Editing a nanobody against a Rhodococcus DUF2267 protein

The target was a DUF2267 domain-containing protein from Rhodococcus: MSAMSLSARVQKLFDAANSAGRTDTAESVAAAVGAALSRTLSRADIQALLDGADTPDNEVLTAVAAHFEAPASYLTGTPEEQADYDAQLDFYFSLTTSQLSTIALRARNANMPSAAVNALTNLINETHEKYGDPNGQDS

The starting nanobody, numbered sequentially along its chain, was: QVQLVESGGGLVQSGDSLRLSCTASGRTIGFDLIGWYRQAPGKRRELVADIIRKDTTNYADSVKGRFTISRDNTKDTVYLQMNSLKPEDTAVYYCNAIHILRGEDYWGKGTQVTVSS

The predicted pose of the binder on its target:
């Protein structure tokens, strides 16, 4: 398994938030994280993180993760810890309005191993690929 | 900590409209699958409509075209607009939220909708 870069993981958090209807930007995240830490952060600091040009300290990374409701280990942890949260994000991105997605979400629980979460994600994606949106039979 | 509070239920006549609200407190609802369920006396609880992310929705066949689910993340609130109500829509309506990334599952206490003929 190749590791995603820190910048790619941060971008994935932005992408998840955007899909949920949030309007996070490098500027707004810098303001929120700076306020949380009582530190001065600028748009450029967050943009450099996104660009892979510079890595802030773990205090900032922890606060960035918290801003996106992600565990700090997703940005500061081991590849195994990062893969665990990536499984959750991949599941999140796979969900649609289909009845299968809803059933899969309700079958999943907080203690489900990442491999089982990945299997649910694969089932959802394979069903969408083969049949389109299975919940769309009346449209 | 986290609470879901439904409101907007009541007694109406056939053909009327109601709007139900489900407001979350204790956290934001951006990453939640939020659904409206209903249960009539002696019947199983059934999904009415749900919404995931900003714009992905699903409806029970019995309510398609009459009910609309929507969300306002600035108020941590999800709405169910119920038009052209029928007596068979009479039920207790429950809000459910599942945090997709953490798996936390919450239910409201429900709000009664009664549609007289």
């Amino acid at each position: 398994m190749s590791a995603m870069s820190l910048s790619a993981r941060v971008q994935k958090l932005f992408d998840a938030a955007n899909s949920a209807g949030r309007t996070d930007t490098a500027e707004s995240v810098a303001a929120a994280v700076g306020a949380a830490l009582s530190r001065t952060l600028s748009r450029a600091d967050i943009q450099a993180l996104l660009d892979g040009a510079d890595t802030p300290d773990n205090e900032v990374l922890t606060a960035v993760a918290a801003h996106f409701e992600a565990p700090a280990s997703y940005l500061t942890g081991t590849p195994e810890e990062q893969a665990d949260y990536d499984a959750q994000l991949d599941f999140y991105f796979s969900l649609t309005t289909s009845q299968l997605s809803t059933i899969a979400l309700r079958a999943r629980n907080a203690n489900m191993p990442s491999a089982a979460v990945n299997a649910l994600t694969n089932l959802i994606n394979e069903t969408h690929e083969k049949y389109g949106d299975p919940n769309g039979q009346d449209s | 900590q986290v609470q879901l509070v439904e409101s907007g239920g009541g007694l109406v006549q056939s053909g009327d409209s109601l709007r139900l609200s489900c407001t979350a407190s204790g956290r934001t609802i951006g990453f939640d699958l939020i659904g409206w369920y209903r249960q009539a006396p002696g019947k199983r609880r059934e999904l009415v409509a749900d919404i995931i992310r900003k714009d992905t929705t699903n409806y029970a066949d019995s309510v398609k075209g009459r009910f609309t689910i929507s969300r306002d993340n600035t108020k941590d609130t999800v709405y169910l607009q119920m038009n052209s109500l029928k007596p068979e829509d009479t039920a207790v309506y429950y809000c459910n939220a599942i945090h997709i990334l953490r798996g936390e599952d919450y239910w409201g206490k429900g709000t009664q909708v009664t549609v007289s003929s």

None of these binders was made or assayed, so every structure and outcome is a computed prediction.

The first mutant, I52D with R53L in CDR2, was a large predicted loss. Binder I52 had rested against target L95 and T96, while R53 hydrogen-bonded to the backbone of target Y92 and L95. The mutant could not be placed reliably, perhaps because aspartate put a charge into a nonpolar contact and leucine's side chain cannot donate hydrogen bonds.

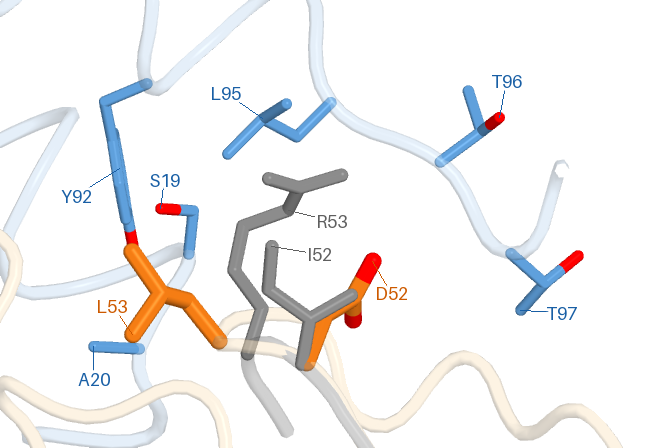
I52D and R53L laid onto the earlier pose near target Y92, L95 and T96, with old side chains gray, new ones orange and target residues blue. Each close-up shows one of several predicted models, with close polar atoms joined by dashes; the text follows the consensus of the predictions, so the two can differ.

F31Y with R53K gave a better predicted binder. In CDR1, tyrosine kept the phenylalanine's contacts with target A16, A20, E69 and Y92 and also reached A17. Lysine preserved the arginine's hydrogen bonds and added one to the backbone of target F93, suggesting that its compact charged tip suited this cluster of carbonyls. Either edit may have helped, and both were carried forward.

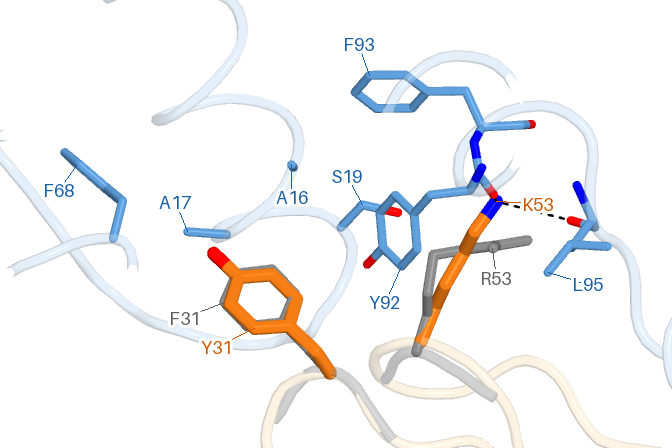
F31Y and R53K among target A16, A17, Y92, F93 and L95.

With Y31N and K53M, predicted affinity was far lower. No dependable pose emerged, but asparagine lacks the ring that covered the target's alanines, and methionine has roughly lysine's length without its hydrogen-bonding amine.

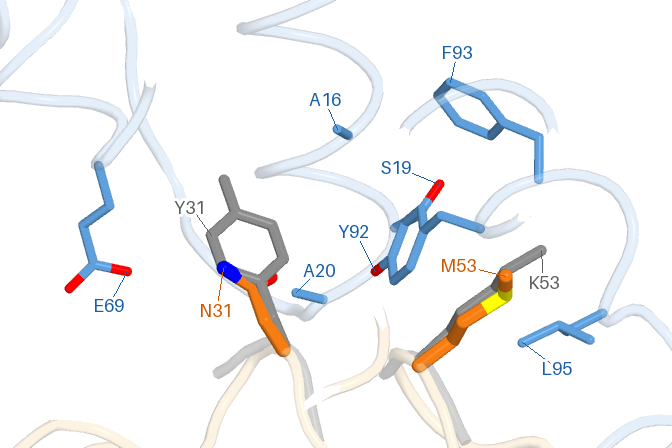
Y31N and K53M near target A16, A20, Y92 and F93.

The modelled interface deteriorated with N58Y and I100E. Binder N58 had hydrogen-bonded to the backbone of target T97, whereas tyrosine only grazed target Q99 and N135. In CDR3, glutamate kept the isoleucine's contact with target Y92 and its backbone bond to R108, but lost L105. A carboxylate probably suited this nonpolar surface poorly, and a new hydrogen bond from binder H99 to target E69 did not compensate.

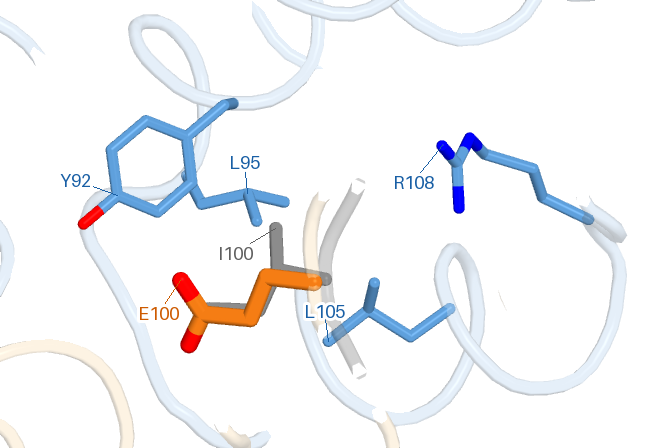
I100E beside target Y92, L105 and R108.

N96E and I100F, both in CDR3, were predicted to stabilize the complex greatly. Glutamate turned the asparagine's hydrogen bond with target R106 into a salt bridge. Phenylalanine lay against target Q88 and Y92, giving up the contact with L105 and the backbone bond to R108, while binder L101 left target L89 and Y92. The charge pair and the broad ring plausibly outweighed these losses, though their shares are unknown. This became the best design so far.

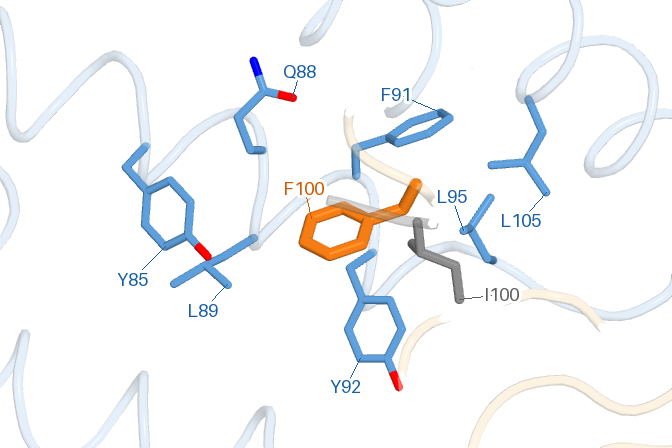
I100F with target Q88, Y92 and L105.

I52S with T57L was a much poorer predicted binder, and its position on the target was uncertain. Serine is small and polar, so it probably could not replace the isoleucine against target L95 and T96. Binder T57 had only brushed target T97 and N135, but leucine there may also have contributed.

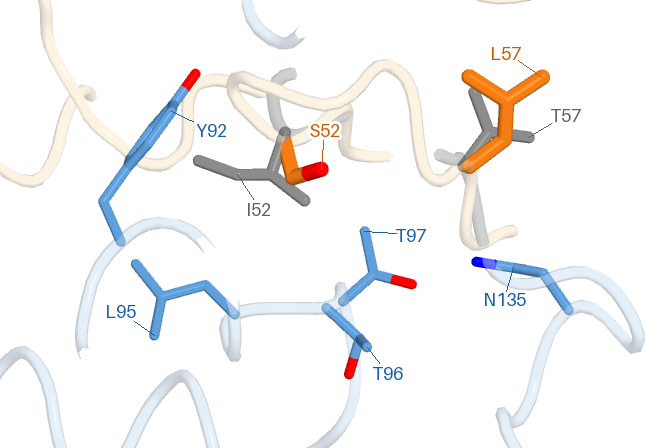
I52S and T57L laid onto the earlier pose near target L95, T96 and T97.

D55E with N58S left predicted affinity essentially unchanged. Neither acidic residue at binder position 55 held a steady contact. Serine loosened the asparagine's contact with target T97, and a salt bridge appeared between binder K64 and target D138. The mutant was set aside.

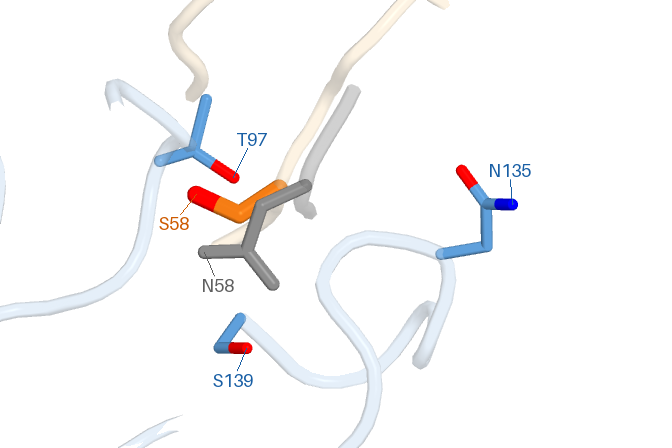
N58S near target T97 and N135.

Y31S with N58D brought a large predicted loss. Where tyrosine had spanned target A16, A17, A20, E69 and Y92, serine merely skimmed A20 and Y92. Residue 58 moved from target T97 to S98, and binder T56 and F100 lost target T96 and Q88, respectively. Removing the ring was the likelier cause, since it left much of that patch uncovered.

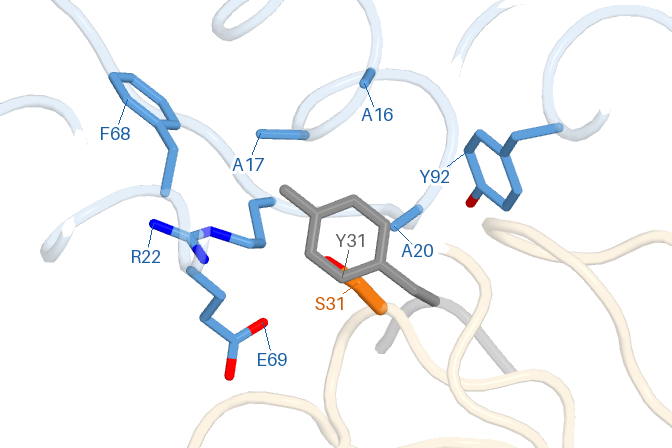
Y31S facing target A16, A17, A20, E69 and Y92.

T57L and G103M were predicted to destabilize the complex severely. Both binder positions made only glancing contacts before and after, 57 near target T97 and 103 near target R108. The pose shifted, however, parting binder D50, I52 and K53 from target T97, T96 and F93, respectively. The added bulk may have displaced the binder while giving nothing in return.

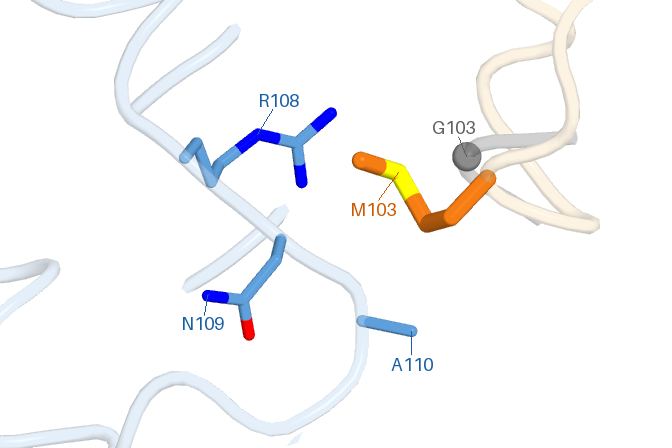
G103M near target R108, N109 and A110, with the old binder laid onto the new pose.

Predicted affinity was much lower with K53G and K54V. Glycine lost the lysine's hydrogen bonds to the backbone of target Y92, F93 and L95. Valine kept the bond between binder and target main chains at S19, which needs no particular side chain, but lost contact with target G21. New hydrogen bonds from binder D50 to target T102 and from binder T56 to the target T96 backbone were not enough, suggesting that K53 was an anchor.

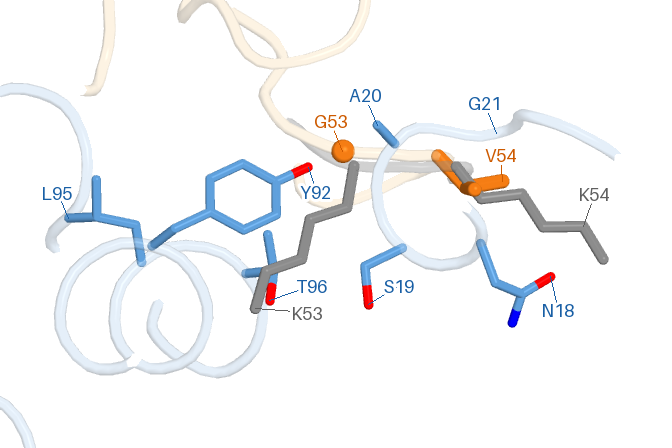
K53G and K54V near target S19, G21, Y92 and L95.

E96K with I98F was a heavy predicted loss. Binder E96 had paired with target R106, and I98 had nestled against target L105 and R106. The mutant had no trustworthy pose; lysine would be expected to repel the arginine, and phenylalanine may have crowded the site.

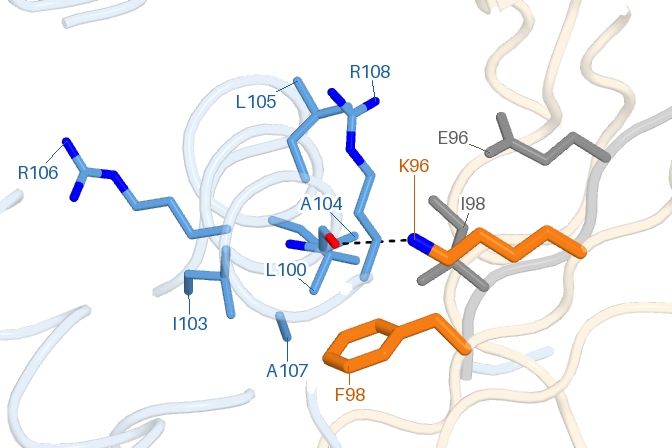
E96K and I98F beside target L105 and R106.

The modelled interface improved with N58S and L101R. Serine again made only slight contact with target T97. Arginine kept the leucine's contacts with target Y85 and Q88 and its backbone bond to R108, while binder K53 lost touch with target S19. These contacts do not explain the gain. N58S had made little difference alongside D55E, which points tentatively to the arginine, perhaps because the target is acidic overall. Both edits joined the best design so far.

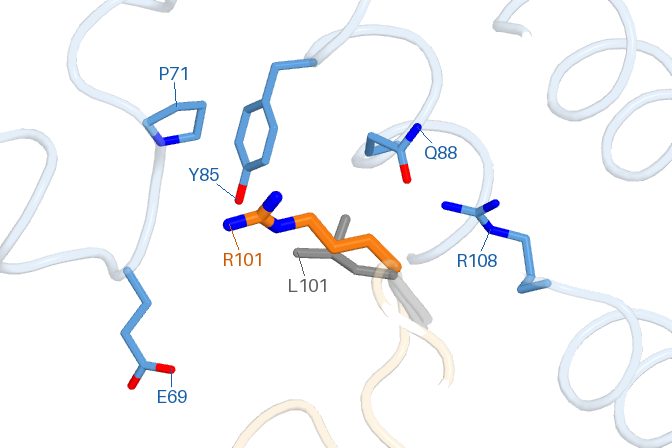
L101R among target E69, Y85, Q88 and R108.

G30R with Y31R made a far poorer predicted binder that could not be positioned with confidence. Binder G30 had sat at the edge of target A20 and Y92, beside the tyrosine's broad contact. Long, charged side chains probably fitted this alanine-rich patch badly, even with target E69 nearby.

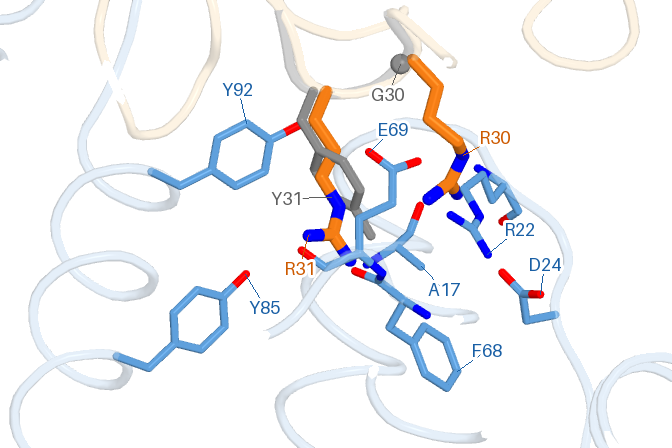
G30R and Y31R laid onto the earlier pose near target A17, R22, E69 and Y92.

The modelled interface deteriorated sharply with G30M and I98F, leaving no reliable pose. Both edits added bulk, one near target A20 and Y92 and the other against target L105 and R106. Each position had now been enlarged in two mutants with large losses, suggesting limited room, but neither was edited alone.

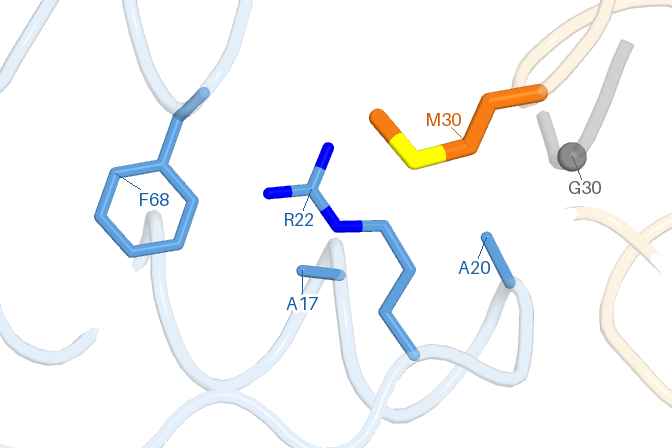
G30M near target A17, A20, R22 and F68.

F100L and R101S were predicted to destabilize the complex greatly. The mutant's placement was uncertain, but smaller side chains would presumably cover less of the target helix bearing Y85, Q88 and Y92, where the ring and the arginine had lain.

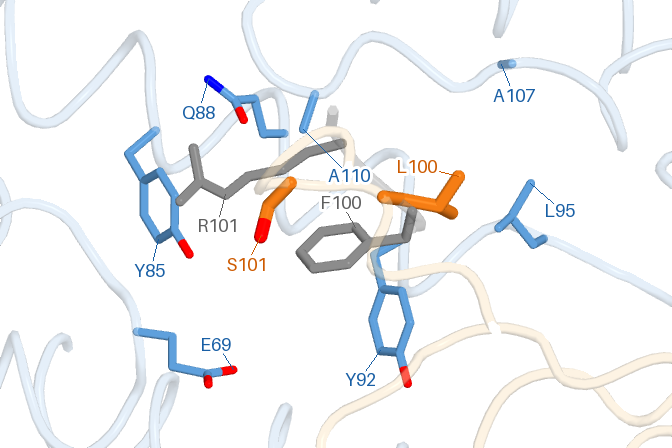
F100L and R101S near target Y85, Q88 and Y92.

L33H with I51S gave much lower predicted affinity. Histidine still contacted target L105, though it is a more polar partner than leucine. Serine lost the isoleucine's faint contact with target T97. Nearby, binder D50 left target T97, and binder K53 exchanged target F93 for S19 and L95 as packing partners. These modest changes hardly explain so large a loss; position 51 usually faces the nanobody core, so serine may have loosened the support for CDR2.

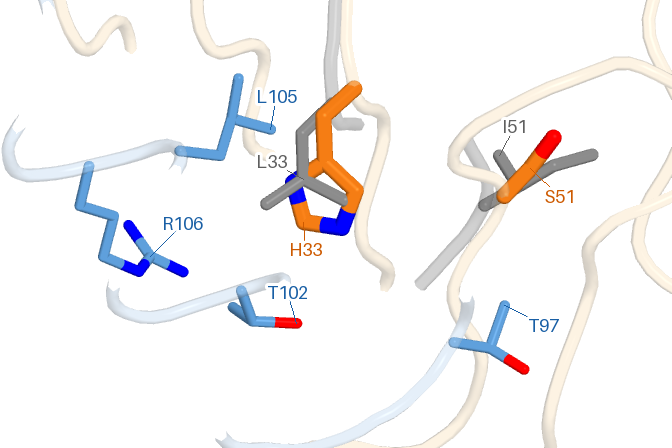
L33H and I51S near target T97, T102, L105 and R106.

The best design overall carried F31Y, R53K, N58S, N96E, I100F and L101R. It was a far better predicted binder than the start, with a confidently modelled interface: QVQLVESGGGLVQSGDSLRLSCTASGRTIGYDLIGWYRQAPGKRRELVADIIKKDTTSYADSVKGRFTISRDNTKDTVYLQMNSLKPEDTAVYYCEAIHFRRGEDYWGKGTQVTVSS

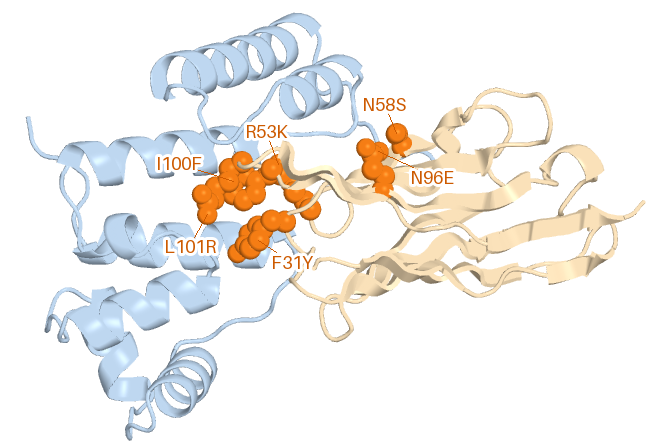
The final complex, with the target pale blue, the binder pale orange and side chains that differ from the start shown as orange spheres.

Because edits came in pairs, the preferences at single positions are inferences. The predictions favor a binder that surrounds target Y92, with an aromatic ring at position 31 that also covers target A16, A17 and A20, and another at 100 that reaches target Q88. They favor a long hydrogen-bond donor at 53, with lysine in the best design, facing the backbone of target Y92, F93 and L95. Aliphatic side chains suit binder position 52 against target L95 and T96, and positions 33 and 98 against target L105. Target R106 appears to want glutamate at binder 96, supported by a hydrogen bond from binder Y37, and a long side chain such as arginine at 101 suits target Y85 and Q88.

Binder positions 55 and 58 tolerated conservative edits. The predictions argue against replacing the ring at 31 with a polar or charged side chain, removing the donor at 53, making 33, 51, 52 or 100 polar, placing a positive charge opposite target R106, or adding bulk at binder 30, 57, 98 or 103.